The target is a phage tail assembly protein from Actinomycetota, possibly a single domain of it. The site is a run of loop and short helix, with a patch of hydrophobic and aromatic side chains on one hand and a lysine-bearing loop on the other.

Target sequence: MSEITVTPMESGWFGVQVSEGKVETSHRVRVPDDLTERLGLADEGQPDGVQLVRESMGFLLEREPATSILEEFSLDDIAKYFPEYYAELRTRISG

The starting binder is an antibody Fv: VH: EVTLKESGPALVKPTQTLTLTCTFSGFPTGFLRLDLGWIRQPPGKALEWLANINYKDEKVYNPSLKNRLTISKDTSKNQVVLTMTNMDPVDTATYYCARLAQYVLDVWGQGTMVTVSS VL: DIQMTQSPSSLSASVGDRVTITCLASEDIDDLLAWYQQKPGKAPKLLIYATDTLFSGVPSRFSGSGSGTDYTLTISSLQPEDFATYYCQQFDSEPYTFGGGTKVEIK

The two are predicted to dock like this:
């Protein structure tokens, strides 16, 4: 069971703490300026960066251990490897 | 999706240096750590950890073998290389590379059998 | 170095049996223990990590328990595909040592 805590940092960056059993990890995560627009979520009832990061980390942790995730990365790198990411994220945000 | 494959000679002579290559693929370098380790298993015997290299190029060796081992990483070729000097028949084993997460080896290569004999 | 003593070294069992395999660490390893299954000629496969966390795709008949120095792998109802050699490995301190293995054979 994972616990994810997201804290806004400088513009477009978020601090993330992950607790996964006895494992704790920390990450700096970037939300690209155009990500919410690419998801079609930018205007009405759109998620804030905290929600986007939390749901994105949840997606990754279902697939990878927290200890395998880099200390610093951008959300747009995820789709390069997991092509279903944008569709899954939209579902989780709308949900 | 991450896969690992070991390659190297099937036979080496005593005193020669063994060079093994682990080729990895399907690795999302934009958000995942590349930490790899080497393990060996003599025929009919237990697994023995040899060395690890992490994403910051920090290296750790089994202390009993550290004077014989060198591990290096070439991310441009998707390879981690292990060299072991002064091979002896007791080093005959199947050699595996595996992905190291902080508390687990979760992806293993198929292994490569190395026989040390005259 | 942390010594991992695995017992028994081998056992014979029938399909449907409950099987228990034990690893004893020479010092506290803070639950940082993994279990692997290995069949002849094949690479080991991860079953359980962090003492009791089941790896993705591993059947629920496998479970892990323990703390401190004493750890256990349990197979609740042995199946034909479970006849293999099982290894534990500690990740508390380097070198990350393995147990000597437990061979589970058909009776």
């Amino acid at each position: 069971m994972s616990e994810i805590t997201v804290t806004p940092m400088e513009s477009g960056w978020f601090g993330v703490q992950v607790s996964e059993g006895k494992v704790e990890t920390s990450h700096r995560v970037r939300v690209p300026d155009d990500l919410t627009e690419r998801l079609g979520l930018a205007d009405e009832g759109q998620p804030d960066g905290v929600q986007l990061v939390r749901e994105s980390m949840g997606f990754l942790l279902e697939r990878e251990p927290a200890t395998s995730i880099l200390e610093e990365f951008s959300l747009d790198d995820i789709a390069k490897y997991f092509p279903e990411y944008y569709a899954e994220l939209r579902t989780r945000i709308s949900g | 999706e991450v896969t690992l494959k070991e390659s190297g000679p099937a036979l080496v002579k005593p005193t020669q240096t063994l060079t093994l290559t682990c080729t990895f693929s399907g690795f999302p370098t934009g958000f995942l750590r590349l930490d790899l380790g080497w393990i060996r298993q003599p025929p009919g015997k237990a697994l023995e950890w040899l060395a690890n290299i992490n994403y910051k190029d920090e290296k750790v060796y089994n202390p009993s073998l550290k004077n014989r081992l060198t591990i290096s990483k070439d991310t441009s070729k998707n390879q981690v290389v292990l060299t072991m000097t002064n091979m002896d028949p007791v080093d005959t084993a199947t050699y595996y590379c595996a992905r190291l997460a902080q508390y687990v080896l979760d992806v293993w290569g198929q292994g490569t059998m190395v026989t040390v004999s005259s | 170095d942390i010594q991992m003593t695995q017992s028994p070294s081998s056992l014979s069992a029938s399909v449907g049996d409950r099987v228990t395999i034990t690893c004893l660490a020479s010092e506290d390893i803070d639950d940082l223990l993994a279990w692997y299954q290995q069949k002849p000629g094949k690479a080991p496969k991860l079953l359980i990590y962090a003492t009791d966390t089941l790896f993705s795709g591993v059947p629920s008949r496998f479970s892990g328990s323990g703390s401190g120095t004493d750890y256990t792998l349990t197979i609740s109802s042995l199946q034909p595909e479970d006849f293999a050699t099982y290894y534990c490995q500690q990740f508390d301190s380097e070198p990350y040592t393995f147990g000597g293995g437990t061979k589970v054979e058909i009776k």

Residues are numbered sequentially along each chain, not by an antibody scheme. All the structures and binding outcomes here come from computation, and none has been measured.

At the outset, heavy-chain CDR-H1 lies along target residues 67 to 71 and reaches into the patch formed by Leu60, Phe73, Ile78, Tyr81 and Phe82. CDR-H3 meets target Val23, Glu64 and Thr67, while light-chain Asp31 pairs with target Lys22. Each mutant is compared with its parent, the best design up to that point.

We begin with heavy-chain Phe31Leu + Arg33Lys. Phe31 occupies the hydrophobic patch, and Arg33 hydrogen-bonds to the backbone of target Thr67 and Ser68 and forms a salt bridge with Glu71. Predicted affinity increases, and this mutant becomes the parent. Leu31 keeps the patch and the main-chain bond to target Leu70, giving up only Asp77. Lys33 preserves the polar interactions and also lies against target Ile69 and Leu70. The slimmer side chains may let the loop fit more closely, though this pair cannot tell us how to divide the credit.

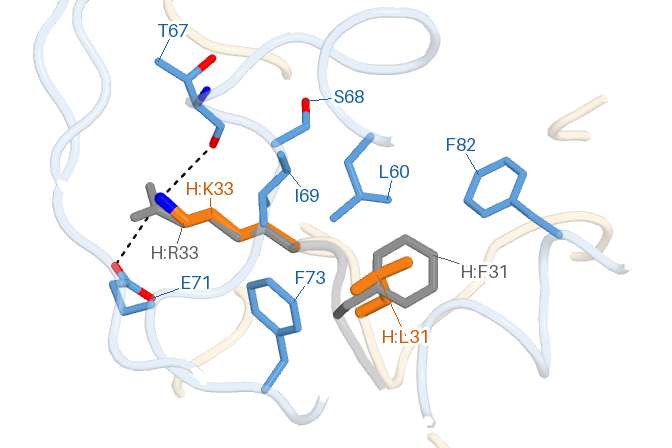
Heavy-chain Phe31Leu + Arg33Lys, with old side chains in gray, new ones in orange and target residues, including Leu60, Ile69, Glu71 and Phe73, in blue. The close-ups each come from a single predicted structure, whose polar contacts are dashed; the text goes by what most predictions agree on, which may be fewer bonds.

The next mutant is heavy-chain Asp35Tyr + Gln102Asn + Leu105Phe with light-chain Leu32Tyr. Of the old residues, only Gln102 in CDR-H3 has a steady partner, target Thr67. The combination is predicted to be advantageous, and all four mutations are carried forward. Asn102 hydrogen-bonds to both the side chain and backbone of target Thr67 and nestles against Val23 and Pro65, while light-chain Tyr32 reaches target Lys22. The shorter amide seems well matched to the threonine, and an aromatic ring is a good surface for a lysine's aliphatic stem. Heavy-chain Tyr35 and Phe105 make no lasting contact, so any contribution from them is probably indirect.

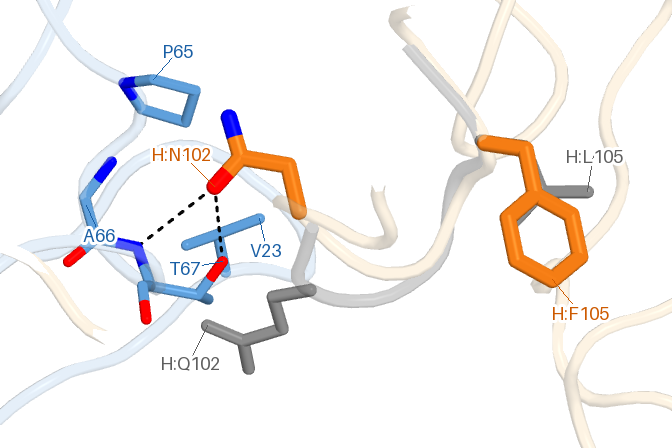
Heavy-chain Gln102Asn + Leu105Phe near target Val23, Pro65, Ala66 and Thr67, with the old binder laid onto the new pose.

Heavy-chain Leu31Phe + Val104Gly is then combined with light-chain Tyr32Leu + Phe55His. Leu31 sits in the patch and Tyr32 rests on target Lys22; the other two have no regular contact. Computed binding goes down, so the parent stays. Phe31 adds target Leu60 and Asp77 but loses the main-chain bond to Leu70. Light-chain Leu32 lets go of target Lys22, although neighbouring Asp31 gains a salt bridge to it. Either loss could matter, as could a more flexible CDR-H3.

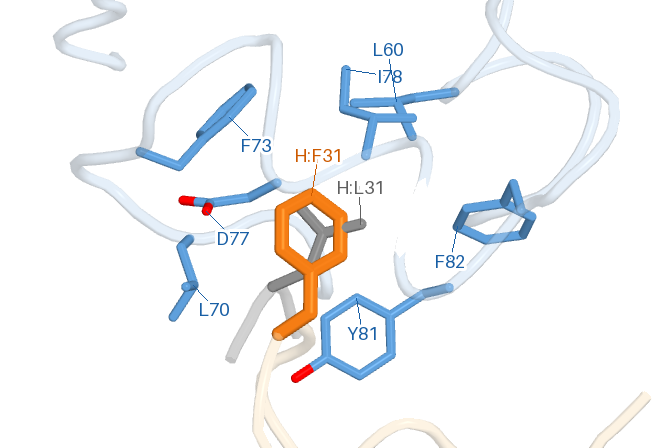
Heavy-chain Leu31Phe among target Leu60, Leu70, Phe73, Asp77 and Tyr81.

Another mutant joins heavy-chain Leu31Phe + Val60Tyr + Leu100Ile to light-chain Tyr32Leu. It alters the same contacts with the patch and target Lys22, plus two heavy-chain residues without steady partners. This set is predicted to be strongly deleterious. The bond to target Leu70 and the ring against Lys22 disappear again, and now heavy-chain Asn102 also loses target Pro65 and its bond to the Thr67 backbone. A disturbed CDR-H3 may account for the larger penalty.

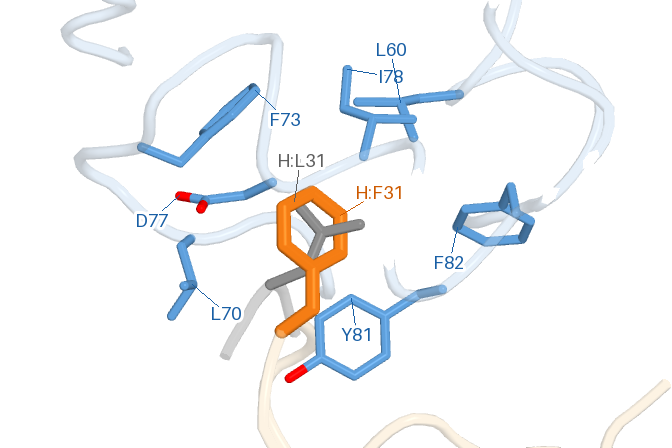
Heavy-chain Leu31Phe beside target Leu70, Phe73, Ile78 and Phe82.

Now consider heavy-chain Thr29Phe + Gly30Thr + Val104Ala with light-chain Phe55Gln. Thr29 grazes target Leu70, the Gly30 backbone hydrogen-bonds to target Tyr81, and the other two make no steady contact. The modelled interface improves, making this the new parent. Thr30 hydrogen-bonds to target Asp77 and Tyr81, and heavy-chain Leu31 regains target Leu60, whereas Phe29 only skims the surface. A side chain at position 30 is the most visible explanation, but it is not isolated here.

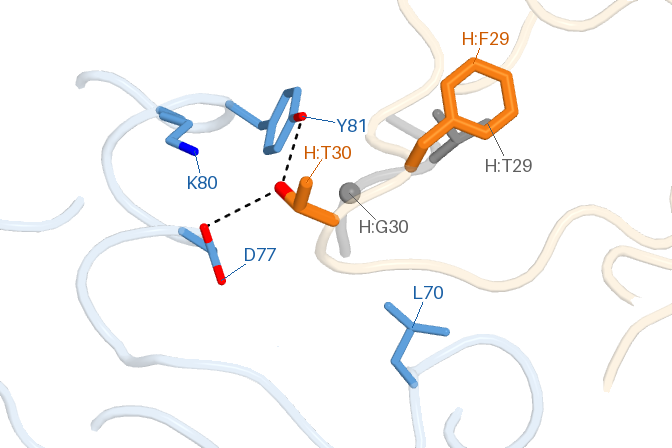
Heavy-chain Thr29Phe + Gly30Thr with target Leu70, Asp77, Lys80 and Tyr81.

Heavy-chain Thr30Gly + Leu31Phe changes the threonine bonded to target Asp77 and Tyr81 together with the leucine in the patch. Predicted affinity decreases. Gly30 is left with glancing contacts, and Phe31 again lacks the main-chain bond to target Leu70. The larger ring apparently does not make up for the missing hydrogen bonds.

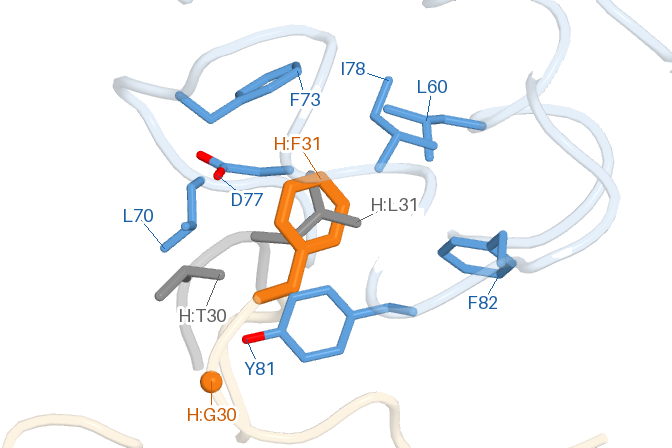
Heavy-chain Thr30Gly + Leu31Phe facing target Leu70, Phe73, Asp77 and Tyr81.

Heavy-chain Thr30Tyr, on its own, replaces that same partner of target Asp77 and Tyr81. It is predicted to be beneficial and is kept in the parent. Tyr30 trades the hydrogen bonds for packing against Asp77 and Lys80 on the target helix. Heavy-chain Leu31 loses target Phe82 and heavy-chain Arg99 loses a bond to target Ser68, so I infer that covering the helix surface with a broad ring is worth more than these contacts.

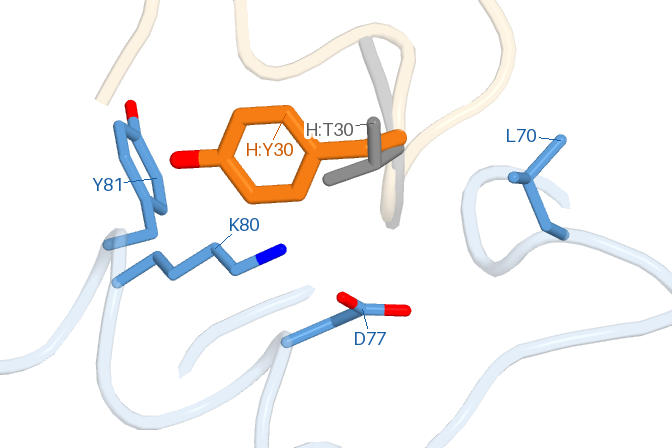
Heavy-chain Thr30Tyr alongside target Asp77, Lys80 and Tyr81.

With heavy-chain Leu31Glu + Ala101Leu, the residues replaced are the leucine in the patch and an alanine resting on target Pro65. The pair is predicted to be severely damaging. No reliable pose emerges, so there are no new contacts to read. Burying a carboxylate among hydrophobic side chains near target Asp77 should be costly, and Leu101 may also crowd the proline.

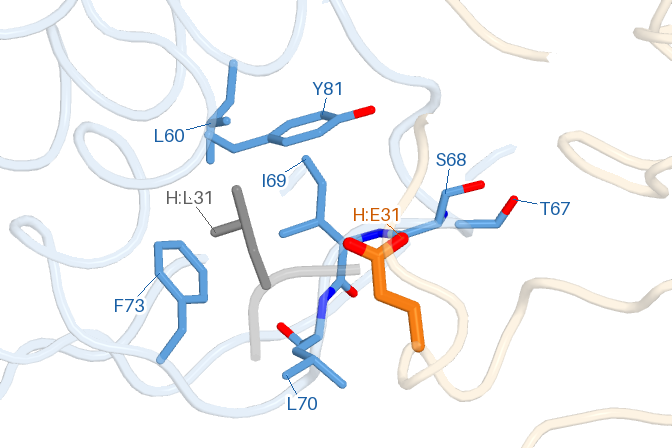
Heavy-chain Leu31Glu, laid onto the parent's pose, near target Leu60, Ile69, Leu70, Phe73 and Tyr81.

Heavy-chain Leu31Phe + Asn102Gly alters the patch residue and the asparagine that holds target Val23, Pro65 and Thr67. Computed binding goes down sharply, and the antibody cannot be placed with confidence. Glycine has no amide side chain to offer target Thr67 and may loosen CDR-H3, plausibly adding to any cost of the phenylalanine.

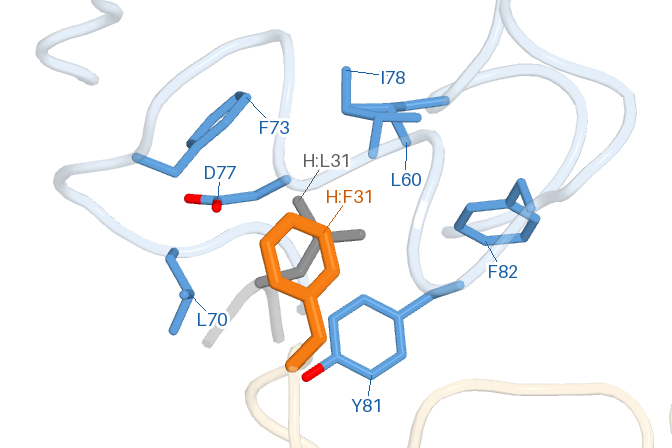
Heavy-chain Leu31Phe shown with target Leu60, Phe73, Ile78 and Tyr81.

In heavy-chain Gly26Asp + Lys33Ser + Leu100Asn + Asp106Glu, the most engaged old residue is Lys33, which runs along target residues 67 to 71. Gly26, Leu100 and Asp106 merely brush target Tyr81, Ser68 and Pro65, respectively. Predicted affinity decreases greatly, and the pose is uncertain. Serine could supply neither the salt bridge to target Glu71 nor the lysine's long packing surface, which is a likely cause, though the other three may contribute.

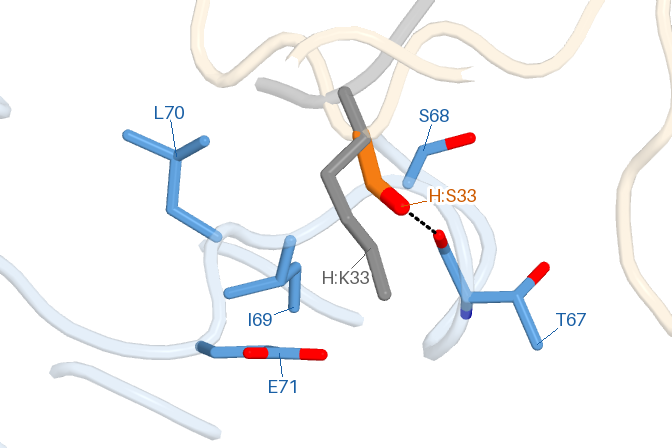
Heavy-chain Lys33Ser next to target Thr67, Ser68, Ile69, Leu70 and Glu71.

The following mutant carries heavy-chain Leu31Val + Leu100Arg + Ala101Arg and light-chain Tyr32Phe. In that order, the old residues touch the target's patch, Ser68 (lightly), Pro65 and Lys22. Here the modelled interface deteriorates markedly. Arg101 gains a salt bridge to target Glu64 and a bond to the Arg63 backbone, but Val31 falls short of target Phe73 and Tyr81, and neither Arg100 nor light-chain Phe32 holds a contact. The new polar interactions seem unable to repay the lost packing.

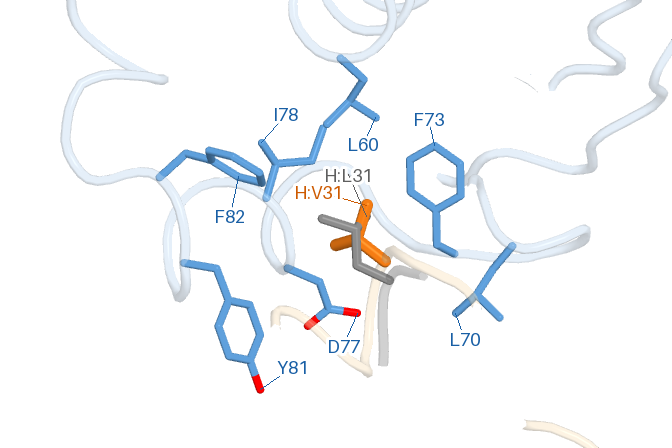
Heavy-chain Leu31Val among target Leu60, Phe73, Asp77, Ile78 and Tyr81.

Heavy-chain Lys33Thr + light-chain Tyr32Trp changes the partners of target Glu71 and Lys22, respectively. The result is predicted to be highly deleterious, with no trustworthy structure of the complex. A short, neutral threonine cannot reproduce the salt bridge, and tryptophan may be too bulky for the tyrosine's place. The two effects cannot be separated.

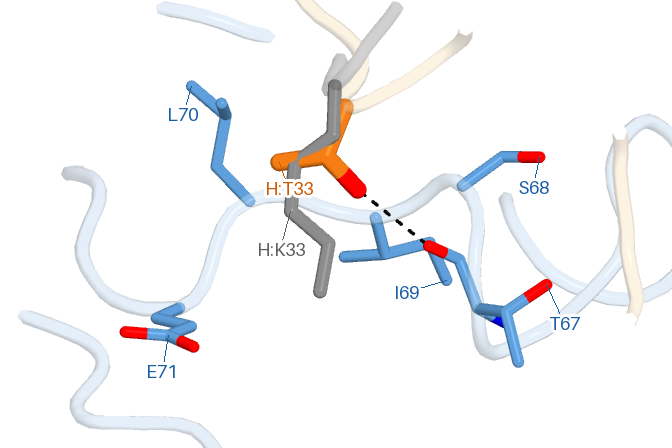
Heavy-chain Lys33Thr beside the target segment from Thr67 to Glu71.

Heavy-chain Phe29Val + Tyr30Gly replaces one ring that just reaches target Leu70 and another that lies on Asp77 and Lys80. There is a large decrease in predicted affinity. Val29 remains peripheral, and Gly30 makes a backbone bond to target Tyr81 but leaves Asp77 and Lys80 without the ring. Losing the tyrosine is the likelier cause, although Phe29 could help shape the loop.

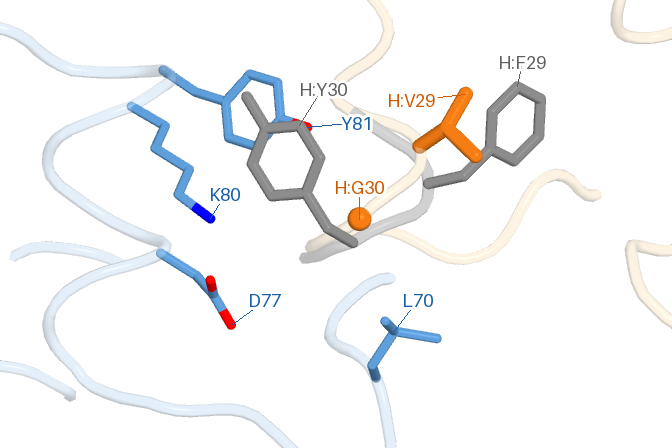
Heavy-chain Phe29Val + Tyr30Gly near target Leu70, Asp77, Lys80 and Tyr81.

Heavy-chain Lys33Gly + light-chain Tyr32Arg returns to the residues that meet target Glu71 and Lys22. Computed binding goes down steeply, and the model settles on no dependable pose. On chemical grounds, glycine removes both charge and packing from CDR-H1, while arginine would bring a positive charge close to the target's lysine.

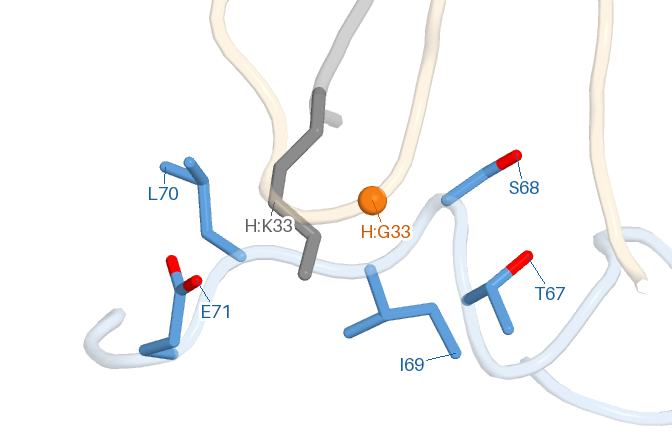
Heavy-chain Lys33Gly, superposed on the parent's pose, with target Thr67 through Glu71.

Heavy-chain Lys33Leu + Ala101Phe + Asn102Gln + Tyr103Asp involves four contact residues, whose target partners include Glu71, Pro65, Thr67 and Val23, respectively. The mutant is predicted to be very damaging. Its placement is unreliable, so the reasons are conjecture. Leucine lacks the lysine's charge, phenylalanine and glutamine need more room in CDR-H3, and aspartate is a poor neighbour for a valine.

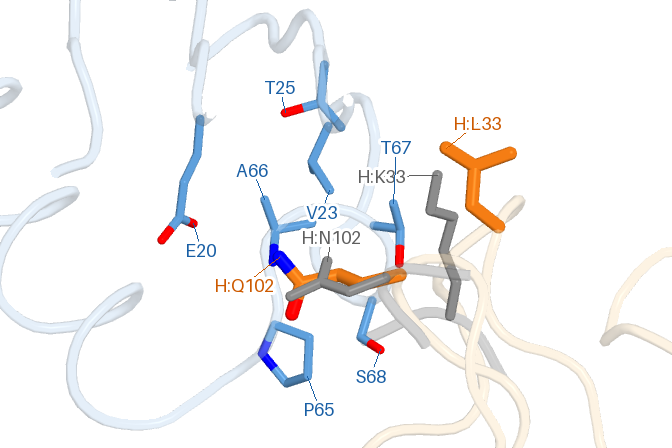
Heavy-chain Lys33Leu + Asn102Gln, laid onto the parent's pose, near target Val23, Pro65, Thr67 and Ser68.

Next is heavy-chain Phe29Val + Tyr30Gly + Leu100Ile with light-chain Glu94Tyr. Tyr30 covers target Asp77 and Lys80, Phe29 and Leu100 make only marginal contact, and Glu94 has no steady partner. The modelled interface deteriorates substantially. Gly30 again offers just a backbone bond to target Tyr81, the other new residues add little, and heavy-chain Asn102 loses its bond to the target Thr67 backbone. That bond also vanished in the earlier mutant containing Leu100Ile, hinting that branching there perturbs CDR-H3.

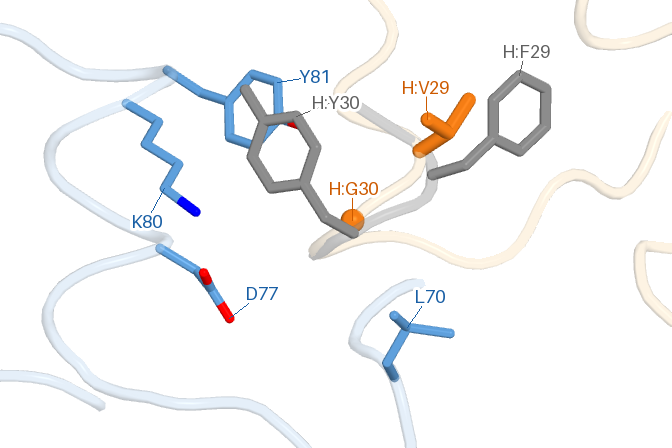
Heavy-chain Phe29Val + Tyr30Gly opposite target Leu70, Asp77, Lys80 and Tyr81.

Heavy-chain Leu31Phe is also made singly. The leucine contacts target Leu60, Phe73, Asp77, Ile78 and Tyr81 and shares a main-chain bond with Leu70. This one mutation is predicted to be strongly deleterious. Phe31 adds target Phe82 but loses the Leu70 bond, while heavy-chain Tyr30 comes off target Asp77 and Lys80 and heavy-chain Leu32 comes off target Ile69. The ring probably displaces the surrounding loop. Phenylalanine did keep the Leu70 bond in the starting antibody, so its effect on the backbone appears to depend on the rest of the design.

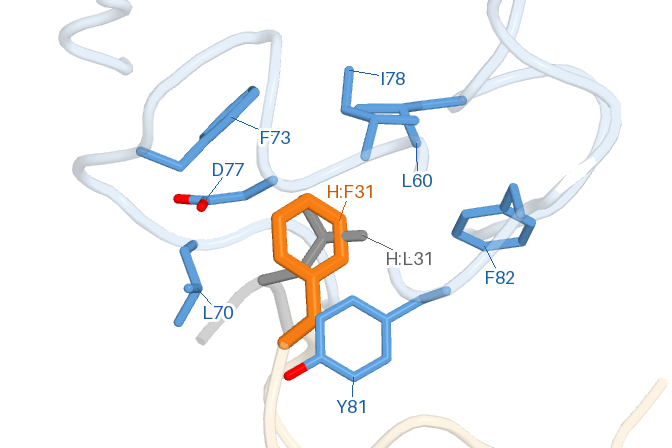
Heavy-chain Leu31Phe with target Leu60, Leu70, Phe73, Asp77, Ile78, Tyr81 and Phe82.

The best design is therefore the parent that arose with heavy-chain Thr30Tyr. Relative to the start, it carries heavy-chain Thr29Phe + Gly30Tyr + Phe31Leu + Arg33Lys + Asp35Tyr + Gln102Asn + Val104Ala + Leu105Phe and light-chain Leu32Tyr + Phe55Gln. Its predicted binding is far better than the starting antibody's, and its interface is modelled with confidence.

Final sequence: VH: EVTLKESGPALVKPTQTLTLTCTFSGFPFYLLKLYLGWIRQPPGKALEWLANINYKDEKVYNPSLKNRLTISKDTSKNQVVLTMTNMDPVDTATYYCARLANYAFDVWGQGTMVTVSS VL: DIQMTQSPSSLSASVGDRVTITCLASEDIDDYLAWYQQKPGKAPKLLIYATDTLQSGVPSRFSGSGSGTDYTLTISSLQPEDFATYYCQQFDSEPYTFGGGTKVEIK

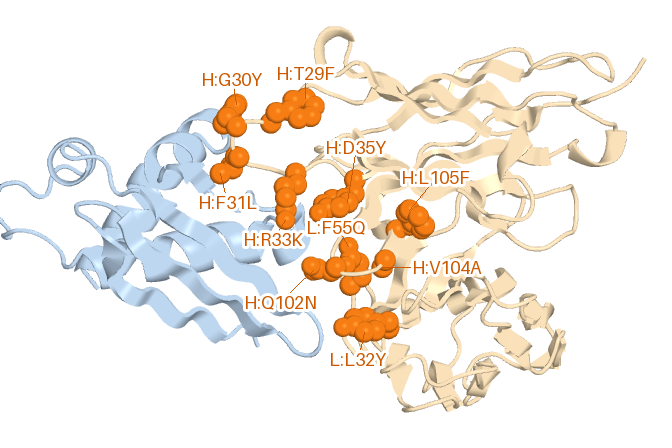
The whole final complex, with the target in pale blue, the binder in pale orange and side chains that differ from the start as orange spheres.

For this target, the predictions favor a heavy-chain CDR-H1 that pairs its backbone with target Ser68 and Leu70 and presents three kinds of side chain. Position 30 does best with a tyrosine over target Asp77 and Lys80, and position 31 with a medium-sized hydrophobe, leucine, in the patch. Both preferences are supported by single mutations. Position 33 appears to want a long, positive side chain, with lysine lying along the target loop and pairing with Glu71, although that evidence comes from combined mutations.

With the same caution, the predictions favor a small residue at heavy-chain 101 against target Pro65, asparagine at 102 to hydrogen-bond with target Thr67, and keeping the tyrosine at 103 against target Val23. Around target Lys22, they favor light-chain Tyr32 alongside Asp30 and Asp31. The things to avoid on the heavy chain are glycine at 30 or 102, a larger, shorter or charged residue at 31, and a neutral one at 33. An extra contact at one position is a poor bargain in these models when it comes with lost backbone pairing or lost packing next door.